# Substitutions at the interface of a minibinder and a DUF1905 protein

An arginine projects from a strand of the target, a DUF1905 domain-containing protein from the Terrabacteria group, toward the third helix of a 73-residue minibinder.

Target sequence: MDTQRRFRTTVSVDQRGRTIVPIPFDPDEAWGAKPRHPVRGSVAGCSMRGTVEKQEDGPLVTLGPAWTQVPLRDGAEVEVVLEPEGPQRADLAPDIAAALDSEPDAATFFDSLAQFYRKAWLRWIDSTKRNPEQRPVPIAEMVRHLQEGRKERP

Starting binder: MSYQEQIREILRKAGPNFPVEISEEELENLPIEMMKFLLEEIIDLLGLGQFGTPEEDAELRERAKEILEAINQ

Folding the sequences together gives this model.
């Protein structure tokens, strides 16, 4: 599934110097329903990390006043590339990705986790392995906990 | 002031666009080892300097580092 979204939008700059980036699609439809959507990507060719917030006037990203070295002007039309913040399933080692792909409910729950939970699972798997033939045990353990709705190891 | 209260204040000051997802209930019940992972993420993100002014982000980053250091002692 292609999670990357490329679009053009008109930005505004608020009185605190923050750049407001309207999003012309529903992030819940694109990436699954969440209260907030952490994202990575670029705005006007400059890399960024942030959150798509759901506002009354539609979804947007707000970037801090020093986000870019070249200030954007209020009303500029820019190209934006966004995708959900990593680690995403496409970023995972093949054995971990395959295990999650074979268990759709665990994969959905993994995708719903905040970034630091996902990183903690991956670090634990890597820290308990000395060679590839031992990795299936902690991977299966992670999948089992995810199937049970657990965000972290007990 | 608890570590949880200090982290909550950092997240509030970092602003609504700051890409760390944790509810107040989750933070209150977060095991100490997971709090270390949360703080590492906060520190890395604030190091980008793109959420507030560079000075504001640097100040919050130093606060997060102090909490992490205290937890590790």
């Amino acid at each position: 599934m292609d999670t990357q979204r490329r679009f053009r939008t008109t930005v505004s700059v608020d009185q605190r110097g923050r750049t407001i980036v309207p999003i012309p699609f529903d992030p819940d439809e694109a990436w699954g329903a969440k209260p907030r959507h952490p994202v990575r990507g670029s705005v006007a060719g400059c890399s960024m990390r942030g959150t798509v917030e759901k506002q009354e006037d539609g979804p947007l990203v707000t970037l801090g006043p020093a986000w870019t070295q070249v200030p954007l002007r209020d009303g500029a039309e820019v190209e934006v590339v966004l995708e959900p913040e990593g680690p995403q399933r496409a970023d995972l080692a093949p054995d971990i990705a395959a295990a999650l792909d074979s268990e759709p409910d665990a994969a959905t729950f993994f995708d719903s986790l905040a970034q630091f939970y996902r990183k903690a699972w991956l670090r634990w798997i890597d820290s308990t392995k000395r060679n590839p033939e031992q990795r299936p045990v902690p991977i299966a353990e992670m999948v089992r906990h995810l199937q049970e709705g657990r965000k972290e190891r007990p | 002031m608890s570590y949880q209260e200090q982290i909550r204040e950092i997240l509030r000051k970092a602003g609504p666009n700051f890409p760390v997802e944790i509810s107040e209930e989750e933070l209150e019940n977060l095991p100490i080892e997971m709090m270390k992972f949360l703080l590492e993420e906060i520190i890395d993100l604030l190091g980008l300097g793109q959420f507030g002014t560079p000075e504001e982000d640097a100040e919050l980053r130093e606060r997060a580092k102090e909490i992490l250091e205290a937890i590790n002692q």

This residue, target Arg49, meets the end of binder helix 3, whose earlier turns face a target helix bearing Phe116, Lys119 and Arg123. The binder loop from Pro16 to Ile22 runs past target Arg36, Pro38 and Thr51. All structures, and all gains and losses in binding, are computational estimates rather than measurements.

## Helices 2 and 3 and the preceding loop

The design containing Glu26 to His and Leu30 to Val is predicted to bind more loosely than the start. In helix 2, His26 exchanges a salt bridge to target Lys151 for a hydrogen bond to Tyr117, while the shorter Val30 no longer reaches target Phe116 and Tyr117. Either loss could be responsible.

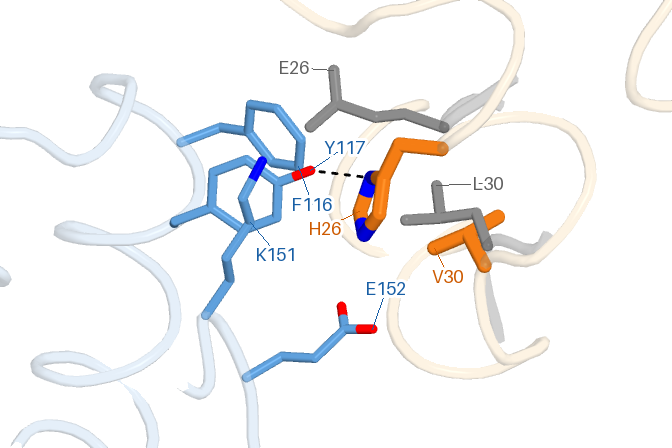
Glu26 to His and Leu30 to Val (old side chains gray, new orange) beside target Phe116, Tyr117 and Lys151 (blue). Here and below, any dashes link polar atoms that lie close in one sampled model; the text goes by what most predictions agree on, which may be fewer bonds.

Introduced into the starting design, Pro16 to His and Pro19 to Tyr produce a loss in predicted binding. Tyr19 reaches target Glu85 and Lys119 but gives up proline's fit against Pro38 and Gly50. Backbone hydrogen bonds to target Arg36 also disappear, suggesting that one or both prolines help shape this loop.

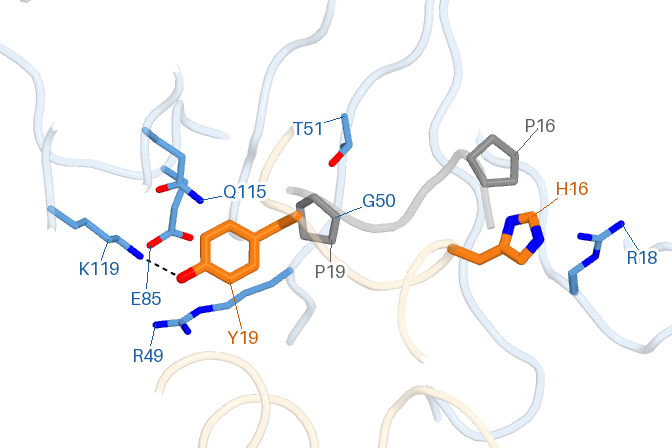
Pro16 to His and Pro19 to Tyr near target Gly50, Thr51, Glu85 and Lys119.

Compared with the start, Glu26 to Phe, Pro31 to Leu and Leu45 to His give far weaker predicted binding. No reliable pose emerges, so the cause is unclear. Previously, Glu26 paired with target Lys151 and Leu45 lay against target Arg49.

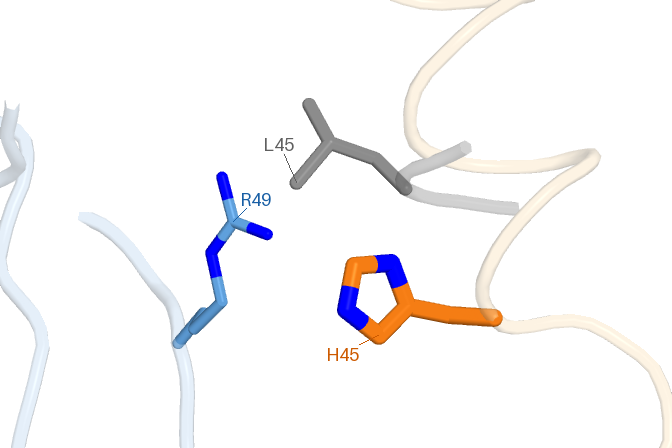
Leu45 to His beside target Arg49, overlaid on the earlier pose.

The design containing Phe37 to Asp and Leu48 to Glu is predicted to bind more tightly and becomes the best design so far. On helix 3, Asp37 forms a salt bridge with target Arg153, and Glu48 adds one to the existing packing against target Arg49. Carboxylates plausibly suit this basic surface better than hydrophobic groups do.

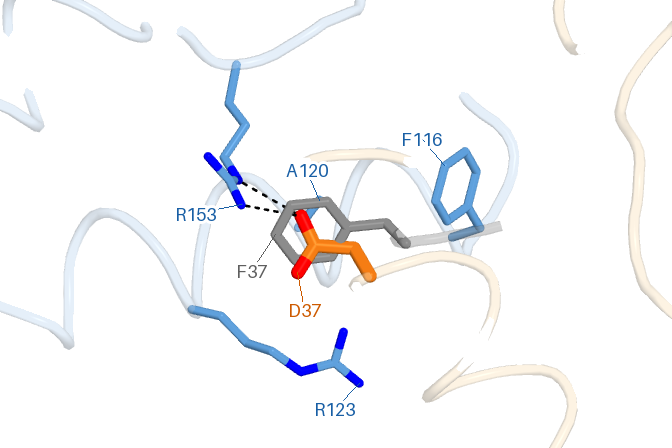
Phe37 to Asp among target Phe116, Ala120, Arg123 and Arg153.

Added to this design, Pro19 to Asn and Asp44 to Glu lower predicted binding. Asn19 loses proline's contacts with target Pro38, Gly50 and Gln115, and the longer Glu44 switches its salt bridge from target Arg49 to Arg123. Keeping a charge need not keep its partner.

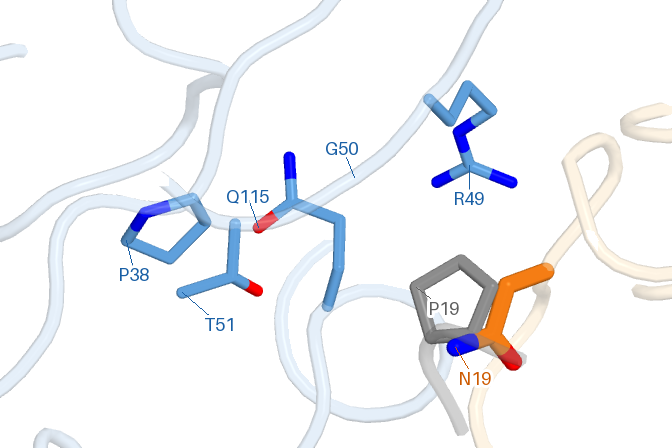
Pro19 to Asn beside target Pro38, Arg49, Gly50 and Gln115.

Against the best design so far, Glu21 to Asn with Leu45 to Ile gives stronger predicted binding, and both are carried forward. Asn21 hydrogen-bonds to the backbone and side chain of target Arg36, while its neighbours Val20 and Ile22 settle against target Phe116. Ile45 rests on target Arg49 as leucine did. A better-seated loop may contribute, although neither substitution is tested alone.

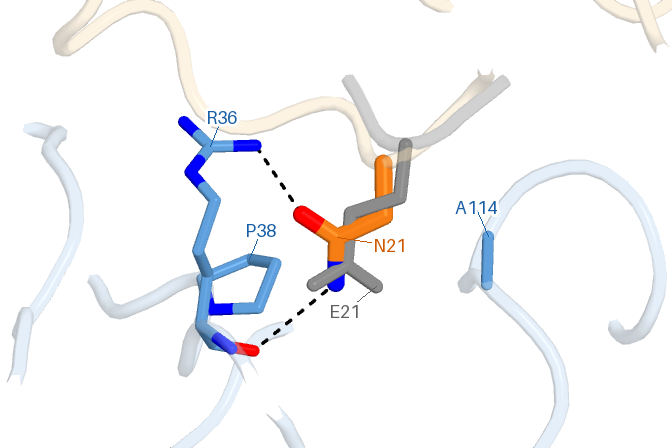
Glu21 to Asn beside target Arg36, Pro38 and Ala114.

## The surfaces around target Phe116, Arg49 and Arg123

The design containing Ile22 to Glu and Phe51 to Asp is predicted to bind far more loosely, and its placement is uncertain. These loop residues had covered target Phe116 and Arg49, respectively. Carboxylates may be poor replacements for that packing, even beside an arginine.

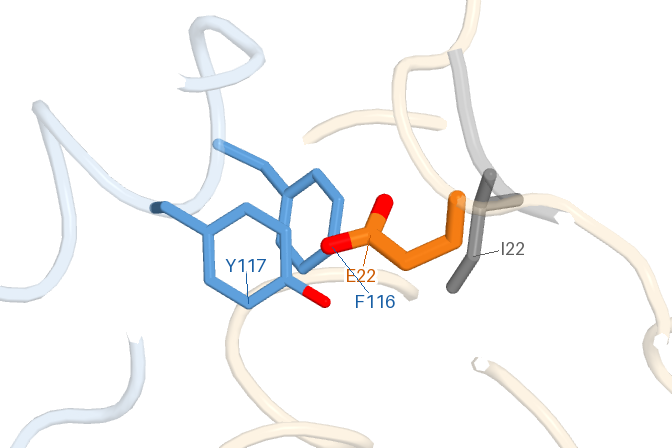
Ile22 to Glu near target Phe116 and Tyr117, overlaid on the earlier pose.

Introducing Asp44 to Gln and Gly49 to Tyr produces a large loss in predicted binding. Neutral Gln44 forfeits the salt bridge to target Arg49, and Tyr49, just beyond helix 3, only grazes target Arg40 and Ser47. Replacing glycine may also strain the turn.

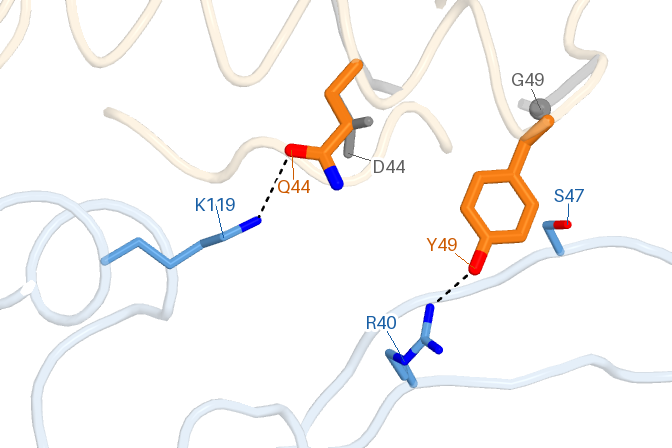
Asp44 to Gln and Gly49 to Tyr near target Arg40, Ser47 and Lys119, with the old binder overlaid on the new pose.

Relative to the best design so far, Ile22 to Val with Leu38 to Tyr gives much weaker predicted binding. Both positions still touch target Phe116, but binder Val20 loses that contact, and Phe18 and Asn21 lose hydrogen bonds to target Arg36. Altered side-chain sizes around the ring may displace the loop.

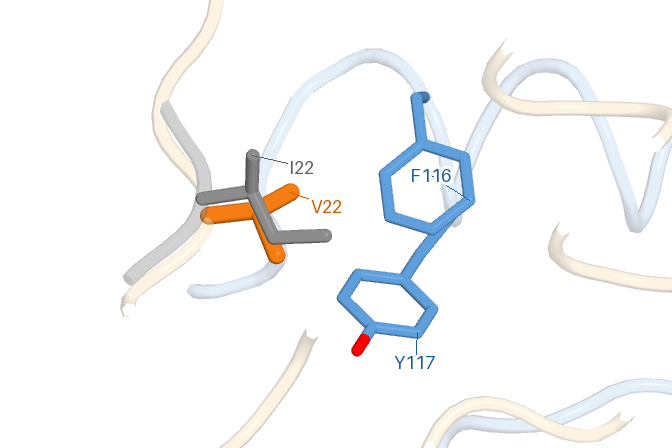
Ile22 to Val beside target Phe116 and Tyr117.

The design containing Glu48 to Lys and Gln50 to Glu is predicted to bind much more loosely and yields no dependable pose. Glu48 had paired with target Arg40 and Arg49, which would probably repel lysine. Gln50's contacts with target Ala66 and Trp67 may suffer too.

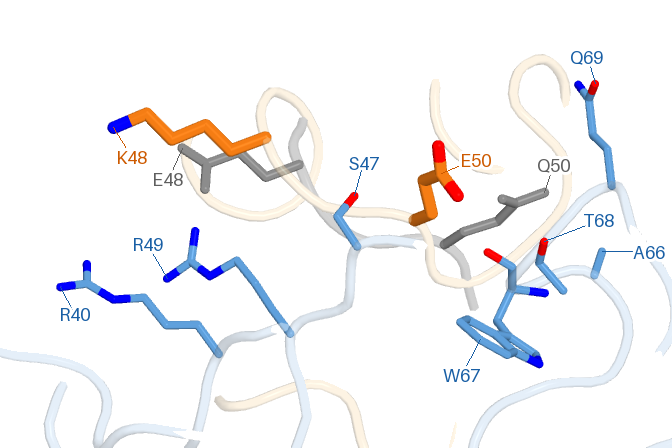
Glu48 to Lys and Gln50 to Glu near target Arg40, Arg49, Ala66 and Trp67.

Introduced into the best design so far, Gln4 to Arg and Glu40 to Asp produce a gain in predicted binding, and both are kept. Position 4, in helix 1, makes no stable target contact before or after, while the shorter Asp40 loses a salt bridge to target Arg123. The contacts do not explain this gain.

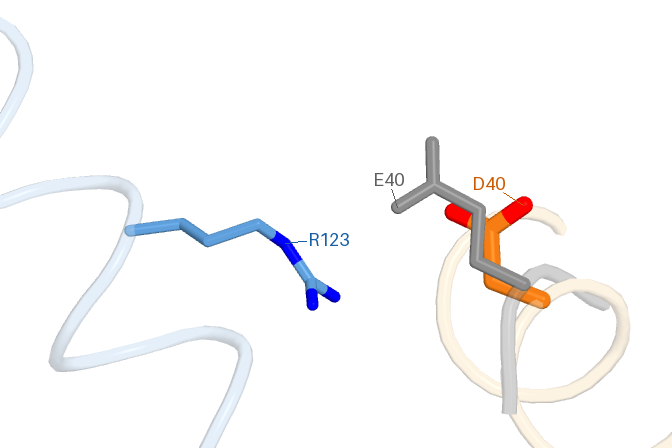
Glu40 to Asp beside target Arg123.

Against that design, Glu48 to Gln with Phe51 to Trp gives far weaker predicted binding. Gln48 retains glutamate's size but loses its salt bridges to target Arg40 and Arg49. Trp51 spreads over target Arg49 and Gly50 as binder Pro19 loses contact with them, so both lost charge and crowding may contribute.

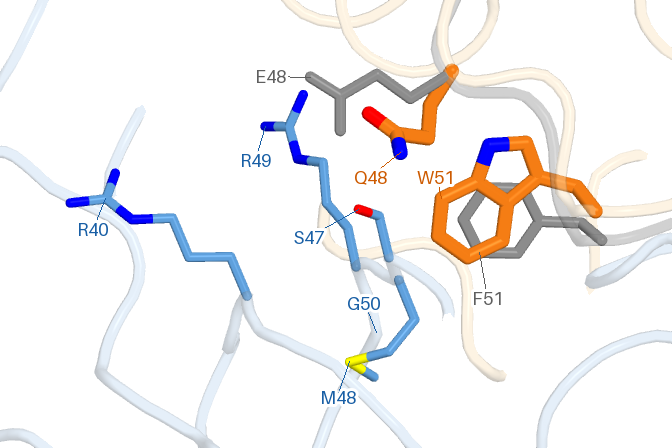
Glu48 to Gln and Phe51 to Trp beside target Arg40, Arg49 and Gly50.

## The loop along the target strands and the middle of helix 3

The design containing Asn17 to Ala, Phe18 to Tyr and Leu38 to Ser is predicted to bind far more loosely and cannot be placed with confidence. Positions 17 and 18 had made backbone hydrogen bonds with target Thr51. Small, polar serine is unlikely to reproduce leucine's packing against target Phe116, though its share of the loss is unknown.

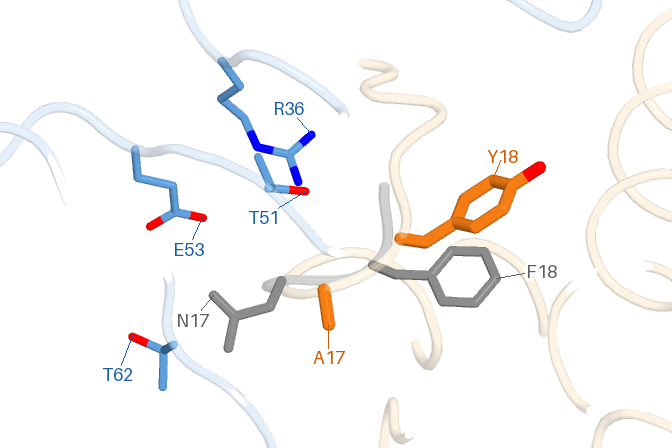
Asn17 to Ala and Phe18 to Tyr near target Arg36, Thr51 and Thr62, overlaid on the earlier pose.

Introducing Leu38 to Phe, Glu41 to Asp and Gln50 to Phe sharply reduces predicted binding. Phe38 still meets target Phe116, and Phe50 gains a backbone hydrogen bond to target Gly64. However, Asp41 keeps only target Lys119, apparently falling short of Arg49 and Gln115, and binder Asn21 releases target Arg36.

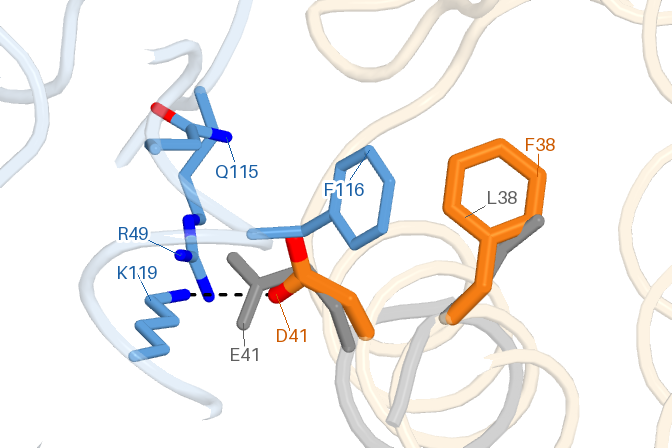
Leu38 to Phe and Glu41 to Asp among target Arg49, Gln115, Phe116 and Lys119.

Compared with the best design so far, Asn21 to Gln, Ile22 to Lys and Ile45 to Asp give much weaker predicted binding. The binder adopts a different pose, with Gln21 away from target Arg36. New salt bridges, from Lys22 to target Glu152 and from Asp45 to target Arg49, appear not to compensate.

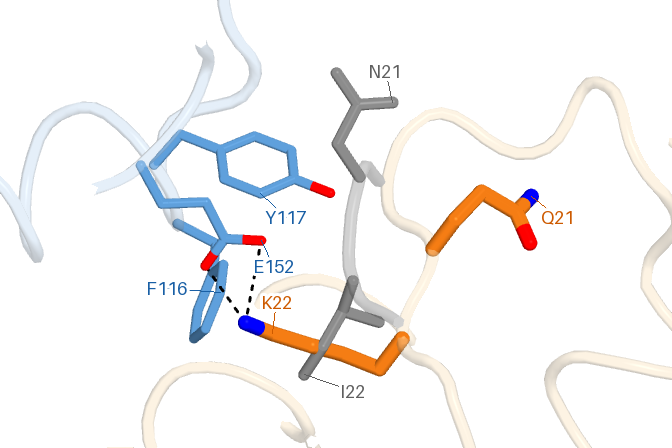
Asn21 to Gln and Ile22 to Lys near target Phe116, Tyr117 and Glu152, with the old binder overlaid on the new pose.

The design containing Pro16 to Val and Glu41 to Ala is predicted to bind far more loosely, without a well-defined pose. Alanine cannot replace Glu41's salt bridges to target Arg49 and Lys119 or its hydrogen bond to Gln115. Val16 may also disturb the loop beside target Arg36.

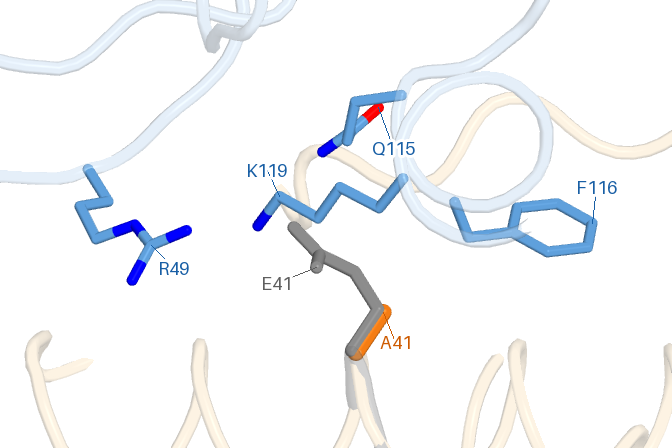
Glu41 to Ala near target Arg49, Gln115 and Lys119, overlaid on the earlier pose.

In the best design so far, Glu41 to Lys and Gln50 to Leu produce a large loss in predicted binding. The pose is again unreliable. Leu50 alters the side chain that faced target Trp67, while Lys41 would put positive charge between target Arg49 and Lys119, a likely source of repulsion.

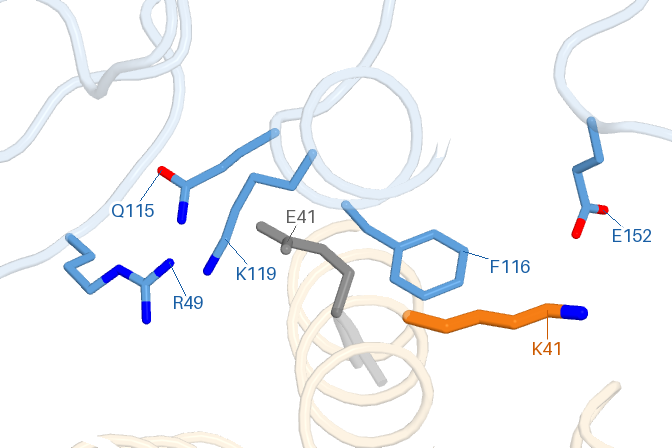
Glu41 to Lys among target Arg49, Gln115, Phe116 and Lys119.

## The edges of the interface

Against the best design so far, Met1 to Gln, Glu33 to Gln and Met34 to Ala give stronger predicted binding and are carried forward. Gln1 makes no lasting target contact. Early in helix 3, Gln33 lies against target Arg153, while Ala34 surrenders most of methionine's packing around target Phe116 and Tyr117. Binder Asp40 and Asp44 gain salt bridges to target Arg123 and Lys119, respectively, perhaps because the helix settles differently.

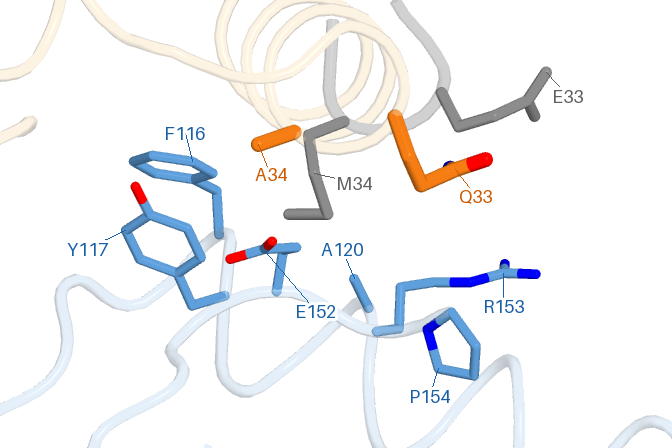
Glu33 to Gln and Met34 to Ala near target Phe116, Tyr117, Glu152 and Arg153.

The design that adds Asn17 to Glu and Phe18 to Leu is predicted to bind more loosely. These loop positions lose their backbone hydrogen bonds to target Thr51 and Arg36, suggesting that the side chains help position the main chain. New contacts from binder Gln50 to target Ser47, Met48 and Arg49 apparently do not offset this.

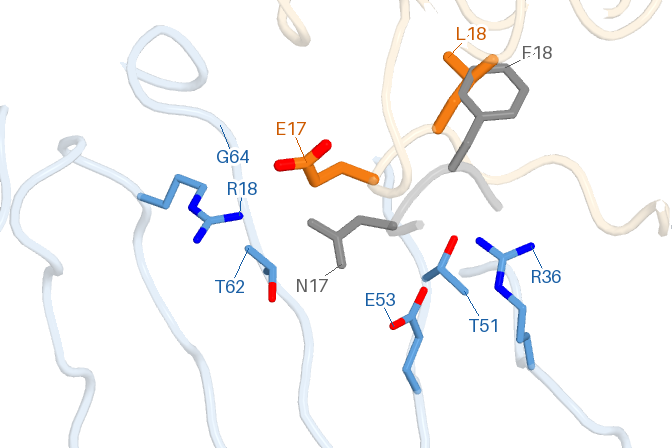
Asn17 to Glu and Phe18 to Leu beside target Arg36, Thr51 and Thr62.

## The whole interface

The best design overall carries Met1 to Gln, Gln4 to Arg, Glu21 to Asn, Glu33 to Gln, Met34 to Ala, Phe37 to Asp, Glu40 to Asp, Leu45 to Ile and Leu48 to Glu. It is predicted to bind far better than the start, with a confidently modelled interface.

Final binder: QSYREQIREILRKAGPNFPVNISEEELENLPIQAMKDLLDEIIDILGEGQFGTPEEDAELRERAKEILEAINQ

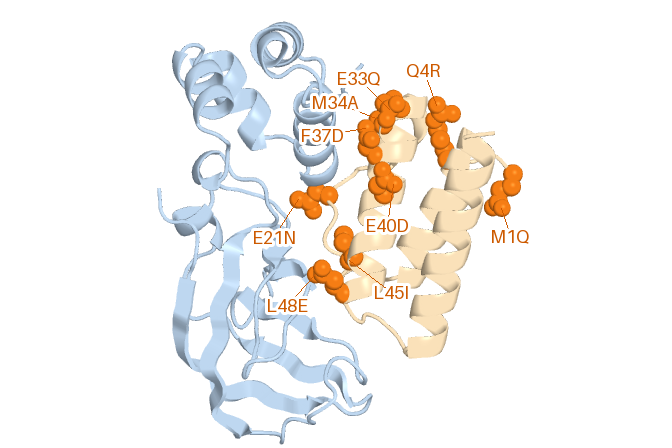
The final complex, with the target pale blue, the binder pale orange and side chains that differ from the start as orange spheres.

Because substitutions are tested in groups, preferences at single positions remain inferences. The predictions favor an acidic face on helix 3: Asp37 and Asp40 toward target Arg123, Glu41 and Asp44 toward target Arg49 and Lys119, and Glu48 toward target Arg40 and Arg49. Length appears to matter alongside charge. They also favor hydrophobic packing, with Val20 and Leu38 against target Phe116 and Ile45 and Phe51 against target Arg49, whereas position 34 can be small.

In the binder's loop, the predictions favor retaining Pro16, Asn17, Phe18 and Pro19, a stretch whose backbone bonds to target Arg36 and Thr51, and placing the short amide of Asn21 beside target Arg36. They disfavor designs that reshape this loop, remove or reverse the negative charge at binder positions 41, 44 or 48, make position 38 aromatic or small and polar, or put charges at positions 22, 45 or 51.